The target is the HD domain of the 5'-deoxynucleotidase HDDC2 from Dictyostelium discoideum.

Target sequence: VSDHMYRMAMMGMCLDKKELIGEDGKEIDKMKIIKMALVHDLGESLVGDFTPHDKITKEEKYQLEKNAIIEITNTLSGEVGKEIFDLWQEYEDCKTNEALLVKDFDKFEMI

Starting minibinder: LVWVRMMLAKGREVLRRGTAEERRILYEIGMRQLRRHPSPARRRALREIERIIRRGPDSAAAFRRALAVAVRGAERL

The predicted pose of the binder on its target:
């Protein structure tokens, strides 16, 4: 589990500046993708993995994870807590070039 | 490009020992990465790879041909 996040963060660390460009030609923030890789699974690690027998929708799972992240980040300084939450949320939304790249890191690491 | 080289190395491993699903996943990741770094040569490679895979994306032979095209496109950086 921690090896997974570590390897994803290292994948981001190893990219050259010319590799940090989105499909739209915009620059990708290298430090942001490293941080995002570290926190992307935080919700699941806090609430645990659901079994096939759990009667829970994807929306309900998302809300459980989100609430858990809000709880833990509220124990941190406002700036630190906000950064972690924003990175996790951005990853879950999967719309920015950074989030899309980190999603690819995740898939690559799994195969 | 470091990311592309990592993708090609994984591609060779997946070709030897991977499932059709793993080949498809890696193909999709690789195509996105090539689109992130366009050049005339890489655009040509992308079109050729898409042509090869569209006809048989689960085929190891098609995947092998697509990988060879991707290697040539990546090495012209």

Every structure and outcome here is computed from predictions of the binding interface, not measured.

What's the binding verdict on a binder with arginine in place of Ile29, glutamate in place of Arg32 and valine in place of Arg36?

Unfavorable: predicted binding is weaker. In the starting design, Ile29 rests against the target's Asp104, Lys107 and Phe108, and both arginines form salt bridges with that aspartate. Losing this charge pairing may hurt, but the variant cannot be placed reliably, and no single edit can be blamed.

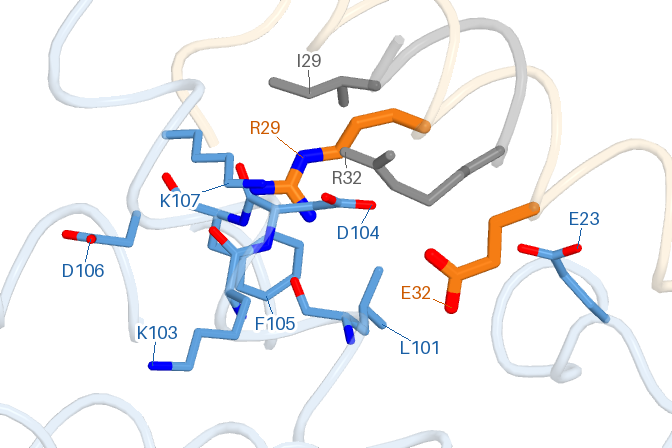
Arginine in place of Ile29 and glutamate in place of Arg32, laid onto the earlier pose near target Asp104 and Lys107, with old side chains gray, new ones orange and target residues blue. Dashes in these pictures mark polar contacts in a single prediction; only those that persist from model to model count as bonds in the text.

Would passing over histidine in place of Arg36 mean missing a better binder?

No, predicted binding declines. Arg36 lies against the target's Gly22 and Glu23 and pairs with its Asp104. Shorter and mostly uncharged, histidine probably cannot replace that salt bridge, though its pose is uncertain.

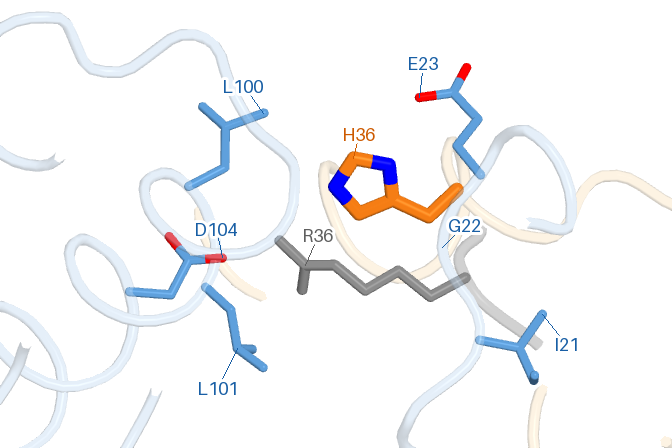
Histidine in place of Arg36, near target Gly22, Glu23 and Asp104.

If the binder carried tyrosine in place of Leu26 and glutamate in place of Arg36, would binding get stronger?

No, it is predicted to weaken, again without a dependable pose. Tyrosine may crowd the spot where Leu26 meets the target's Phe108 and Ile111, and glutamate may be repelled by the target's Glu23 and Asp104.

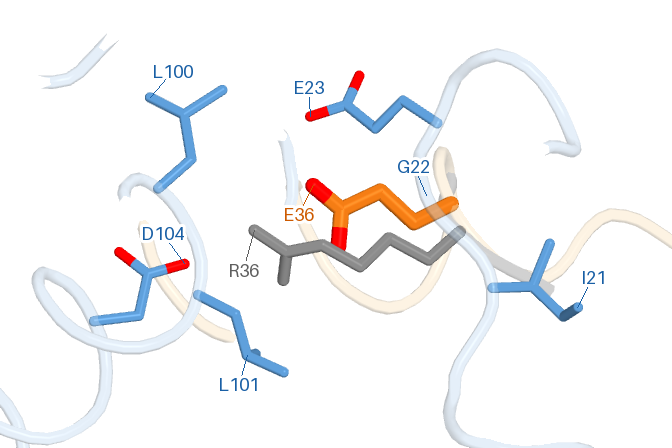
Glutamate in place of Arg36, laid onto the earlier pose near target Glu23 and Asp104.

Were the binder to carry alanine in place of Val2 and tyrosine in place of Met7, how would it fare?

It is predicted to be on par with the working design, which remains the starting sequence. Val2 touches the target's Cys14, and Met7 the target's Phe108. The variant's placement is too doubtful to show what their replacements do.

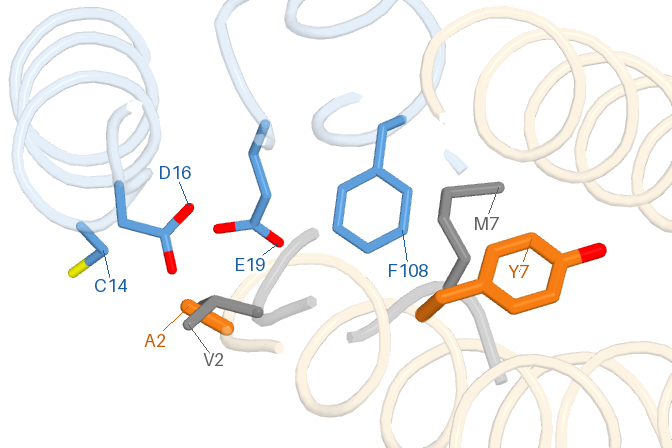
Alanine in place of Val2 and tyrosine in place of Met7, near target Cys14 and Phe108.

How would isoleucine in place of Val2 change the binder's engagement?

Modelled engagement is essentially unchanged, and the edit is not kept. Isoleucine preserves the contact with target Cys14 and a backbone hydrogen bond to target Glu19. It also reaches target Leu15, to no evident benefit.

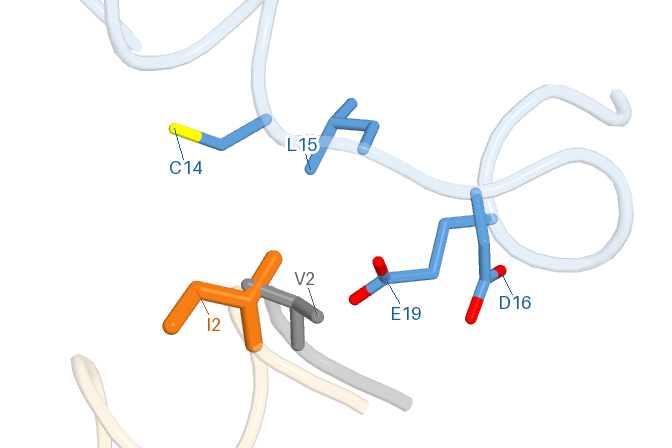
Isoleucine in place of Val2, near target Cys14, Leu15 and Glu19.

Do alanine in place of Val2, threonine in place of Ile25 and alanine in place of Gly73 raise binding?

They do in the prediction, and this variant becomes the working design. Ala2 keeps valine's contacts, Thr25 touches target Lys107 as well as Ile111, and position 73 stays off the interface. The binder's Leu1 now meets target Asp16, and its Val4 gains a backbone hydrogen bond to target Glu19, though its Leu26 leaves target Phe108. A smaller residue 2 may let the start of the chain settle closer, but this variant cannot separate the edits.

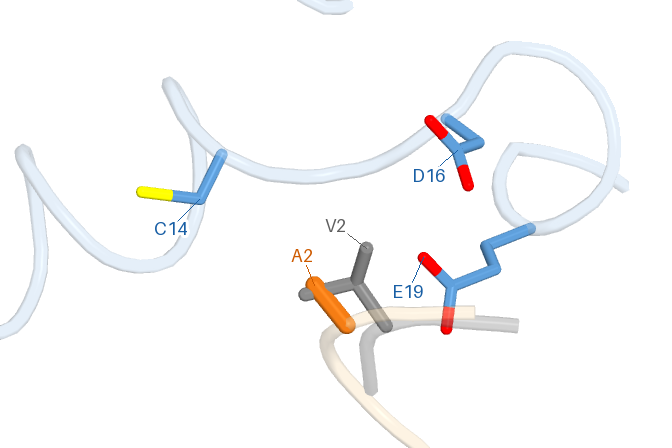
Alanine in place of Val2, near target Cys14, Asp16 and Glu19.

What's the verdict on phenylalanine in place of Met7 with glutamate in place of Met31?

Unfavorable: computed binding weakens. Flexible Met7 lies against target Phe108, which the rigid ring only grazes, and position 31 makes no lasting contact either way. The binder's Met6 and Leu26 pick up target Phe108, but its Leu1 and Val4 lose their new contacts, which may matter more.

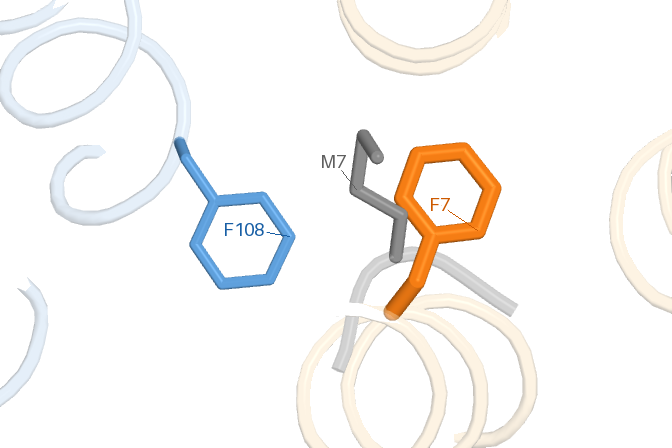
Phenylalanine in place of Met7, beside target Phe108.

Would skipping valine in place of Leu8 with isoleucine in place of Gln33 mean missing a better binder?

Yes, predicted binding is far better, and both edits join the working design. Neither new residue steadily touches the target, and Gln33 only brushed target Glu19, so the effect seems indirect. The binder's Trp3 now reaches target Leu101 and Asp104, and its Met6 meets target Phe108. Better seating of the tryptophan may outweigh the contacts lost by the binder's Met7, Lys10 and Ile29.

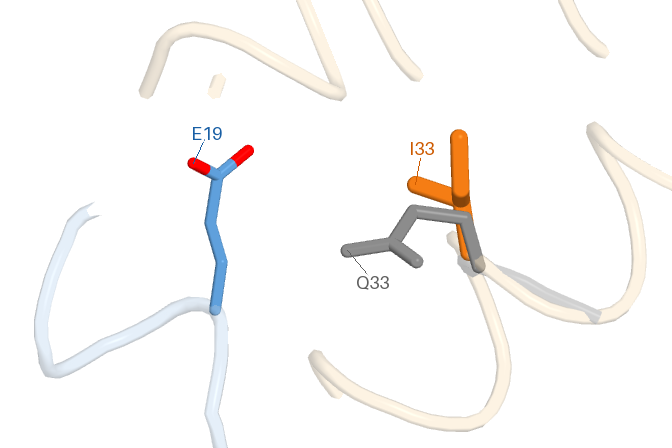
Isoleucine in place of Gln33, near target Glu19.

With threonine in place of Ala2, phenylalanine in place of Trp3 and isoleucine in place of Thr25, would binding get stronger?

No, it is expected to weaken. Thr2 adds hydrogen bonds to target Cys14 and Asp16, and Ile25 keeps threonine's partners. Phe3 still meets the target's Met11, Leu15, Phe105 and Phe108 but falls short of Leu101 and Asp104, making the smaller ring a plausible, unproven cause.

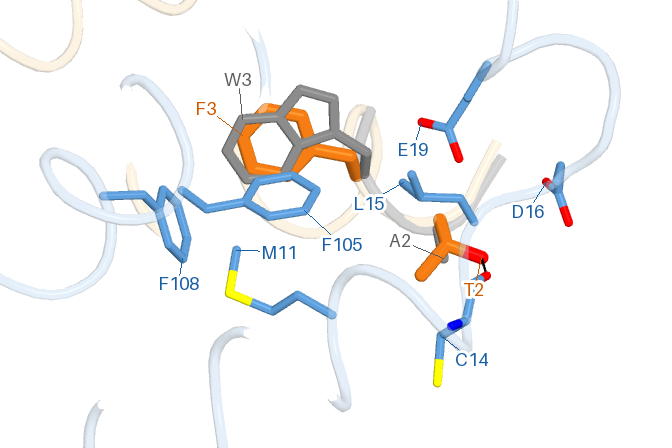
Phenylalanine in place of Trp3 and threonine in place of Ala2, near target Cys14, Leu15, Phe105 and Phe108.

How would a binder with isoleucine in place of Val69 fare against the working design?

It is predicted to do better, and the edit is carried forward. Position 69, in the fourth helix, has no steady target contact before or after, so contacts don't explain the gain. The extra carbon might improve the binder's own packing.

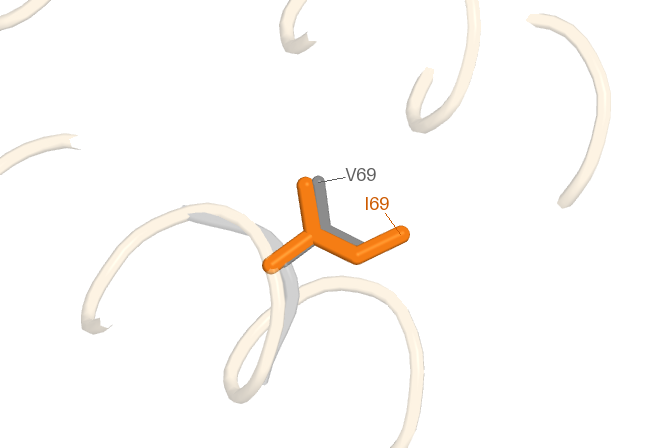
Isoleucine in place of Val69, with no target residue close enough to draw.

How would leucine in place of Trp3 change engagement?

It weakens predicted engagement sharply. From the first helix, tryptophan spans the target's Met11, Leu15, Leu101, Asp104, Phe105 and Phe108. Leucine retains only Leu15 and Phe105 of these, plus the backbone bond to target Glu19. This largely hydrophobic patch appears to need a broad side chain.

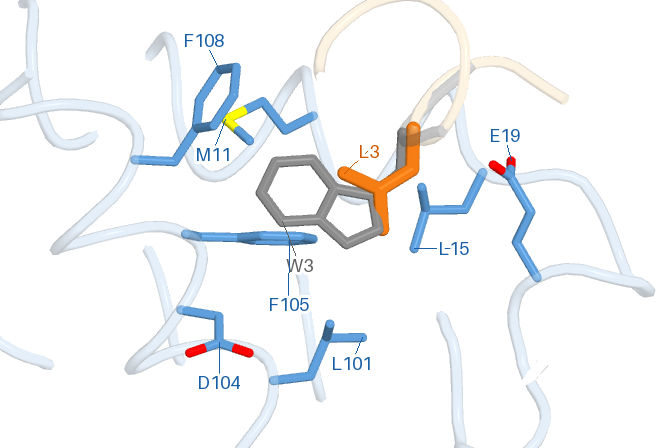
Leucine in place of Trp3, among target Met11, Leu15, Phe105 and Phe108.

Do valine in place of Ala2, isoleucine in place of Thr25 and isoleucine in place of Leu46 raise binding?

They don't; modelled binding falls steeply. Val2 loses target Cys14, Ile25 adds target Lys107, and position 46 remains off the interface. The binder's Trp3 also slips from target Leu101 and Asp104, which may account for much of the loss.

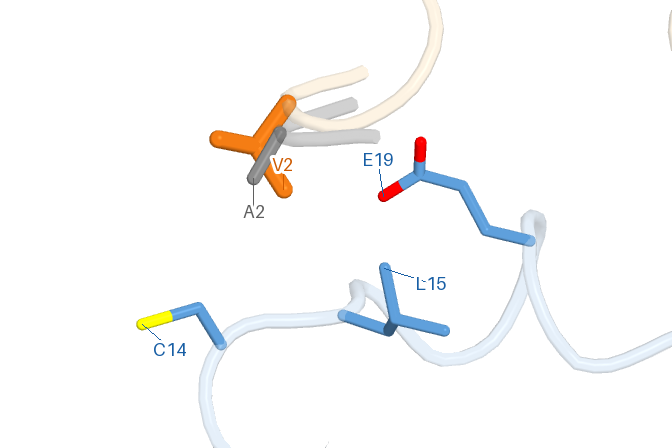
Valine in place of Ala2, near target Cys14, Leu15 and Glu19.

What's the verdict on valine in place of Ala2 alone?

Strongly unfavorable: predicted binding is much weaker. The contact with target Cys14 disappears, the binder's Trp3 retreats in the same way, and its Val4 loses the bond to target Glu19. This isolates alanine's value in the working design. Valine's branch may prevent close seating, although alanine brought no gain earlier when paired with Tyr7.

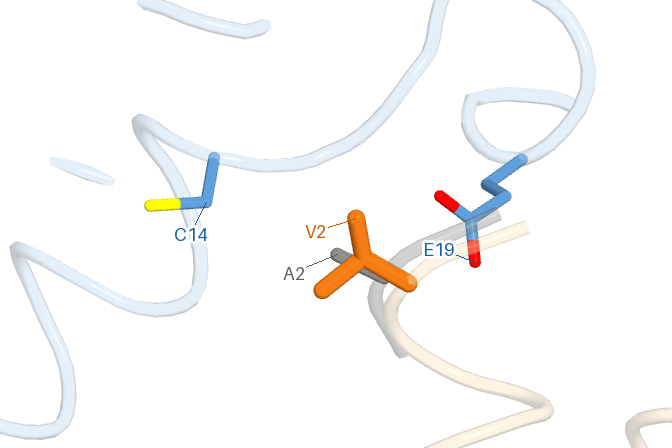
Valine in place of Ala2, beside target Cys14 and Glu19.

Would leaving out leucine in place of Met6 mean missing a better binder?

No, predicted binding drops greatly. Methionine stretches between target Met11 and Phe108, whereas leucine merely skims the latter, and the binder's Trp3 and Val4 again lose contacts. A long, unbranched chain seems to fit this gap better.

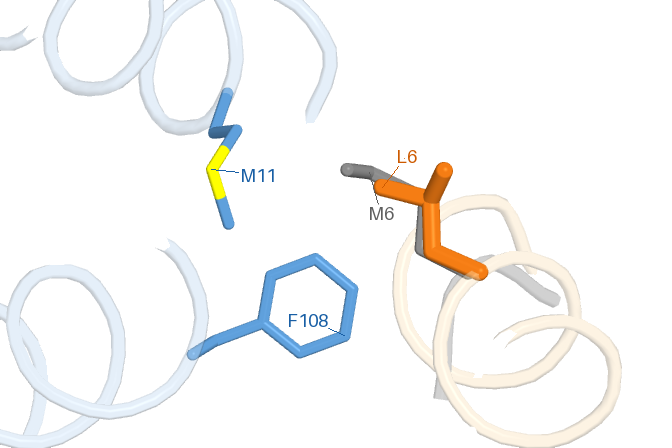
Leucine in place of Met6, near target Met11 and Phe108.

If the binder carried phenylalanine in place of His37, would binding get stronger?

No, it is predicted to become far weaker. His37, in a loop, lies against the target's charged Lys18 and Glu19. Phenylalanine instead meets the target's Leu20, Ile28 and Leu101, and the pose shifts, costing the binder's Leu1 and Ala2 contacts. The nonpolar ring may pull the binder toward a different hydrophobic patch.

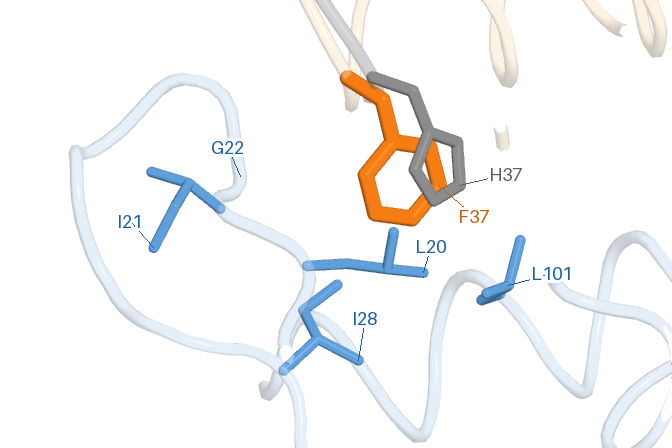
Phenylalanine in place of His37 near target Leu20, Ile28 and Leu101, with the old binder laid onto the new pose.

Were the binder to carry arginine in place of Ala2, methionine in place of Glu22 and tryptophan in place of Leu26, how would it fare?

It is predicted to be far worse than the working design. Arg2 loses target Cys14, Met22 keeps target Ile111, and Trp26 holds that isoleucine but loses target Phe108. The binder's Trp3 retreats once more. Added bulk at position 2 or 26 could be responsible.

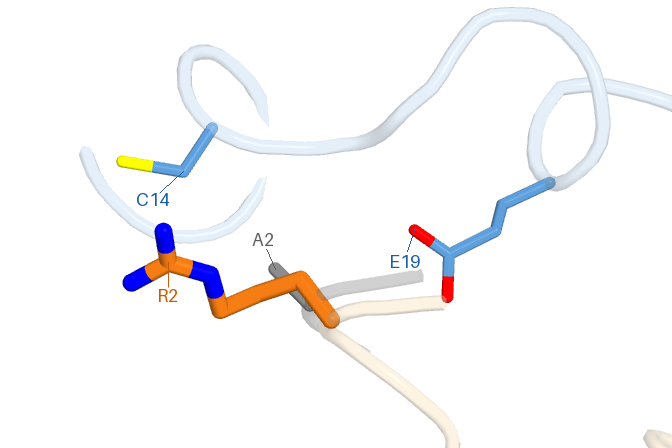
Arginine in place of Ala2, near target Cys14 and Glu19.

Which design comes out best overall?

It is the working design carrying Ala2, Val8, Thr25, Ile33, Ile69 and Ala73. Its interface is modelled with confidence, and it is predicted to bind far better than the start.

Final sequence: LAWVRMMVAKGREVLRRGTAEERRTLYEIGMRILRRHPSPARRRALREIERIIRRGPDSAAAFRRALAIAVRAAERL

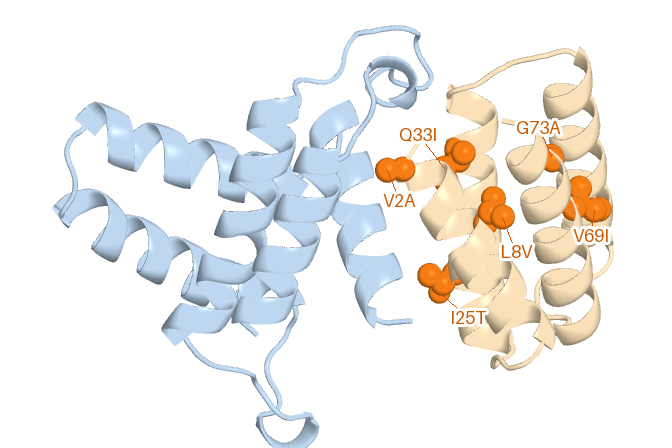
The final complex, with the target pale blue, the binder pale orange and side chains that differ from the start as orange spheres.

What does this target want from a binder?

The predictions favor a tryptophan at binder position 3, spread across the target's Met11, Leu15, Leu101, Asp104, Phe105 and Phe108, with a flexible methionine at 6 beside it. They favor a small alanine at 2 against target Cys14, with backbone hydrogen bonds from positions 2 to 4 to target Glu19.

Along the binder's second helix, Leu26 and Ile29 cover target Phe108, Arg32 pairs with target Asp104, and Arg36 lies by target Glu23. Of these, only Arg36 is tested alone, and it does better than histidine. In the following loop, polar His37 is preferred to phenylalanine.

The predictions argue against bulk at 2, a smaller side chain at 3, branching at 6, loss of the positive charge at 36 and a nonpolar ring at 37. They also reward some aliphatic edits outside the contact surface, most clearly isoleucine at 69.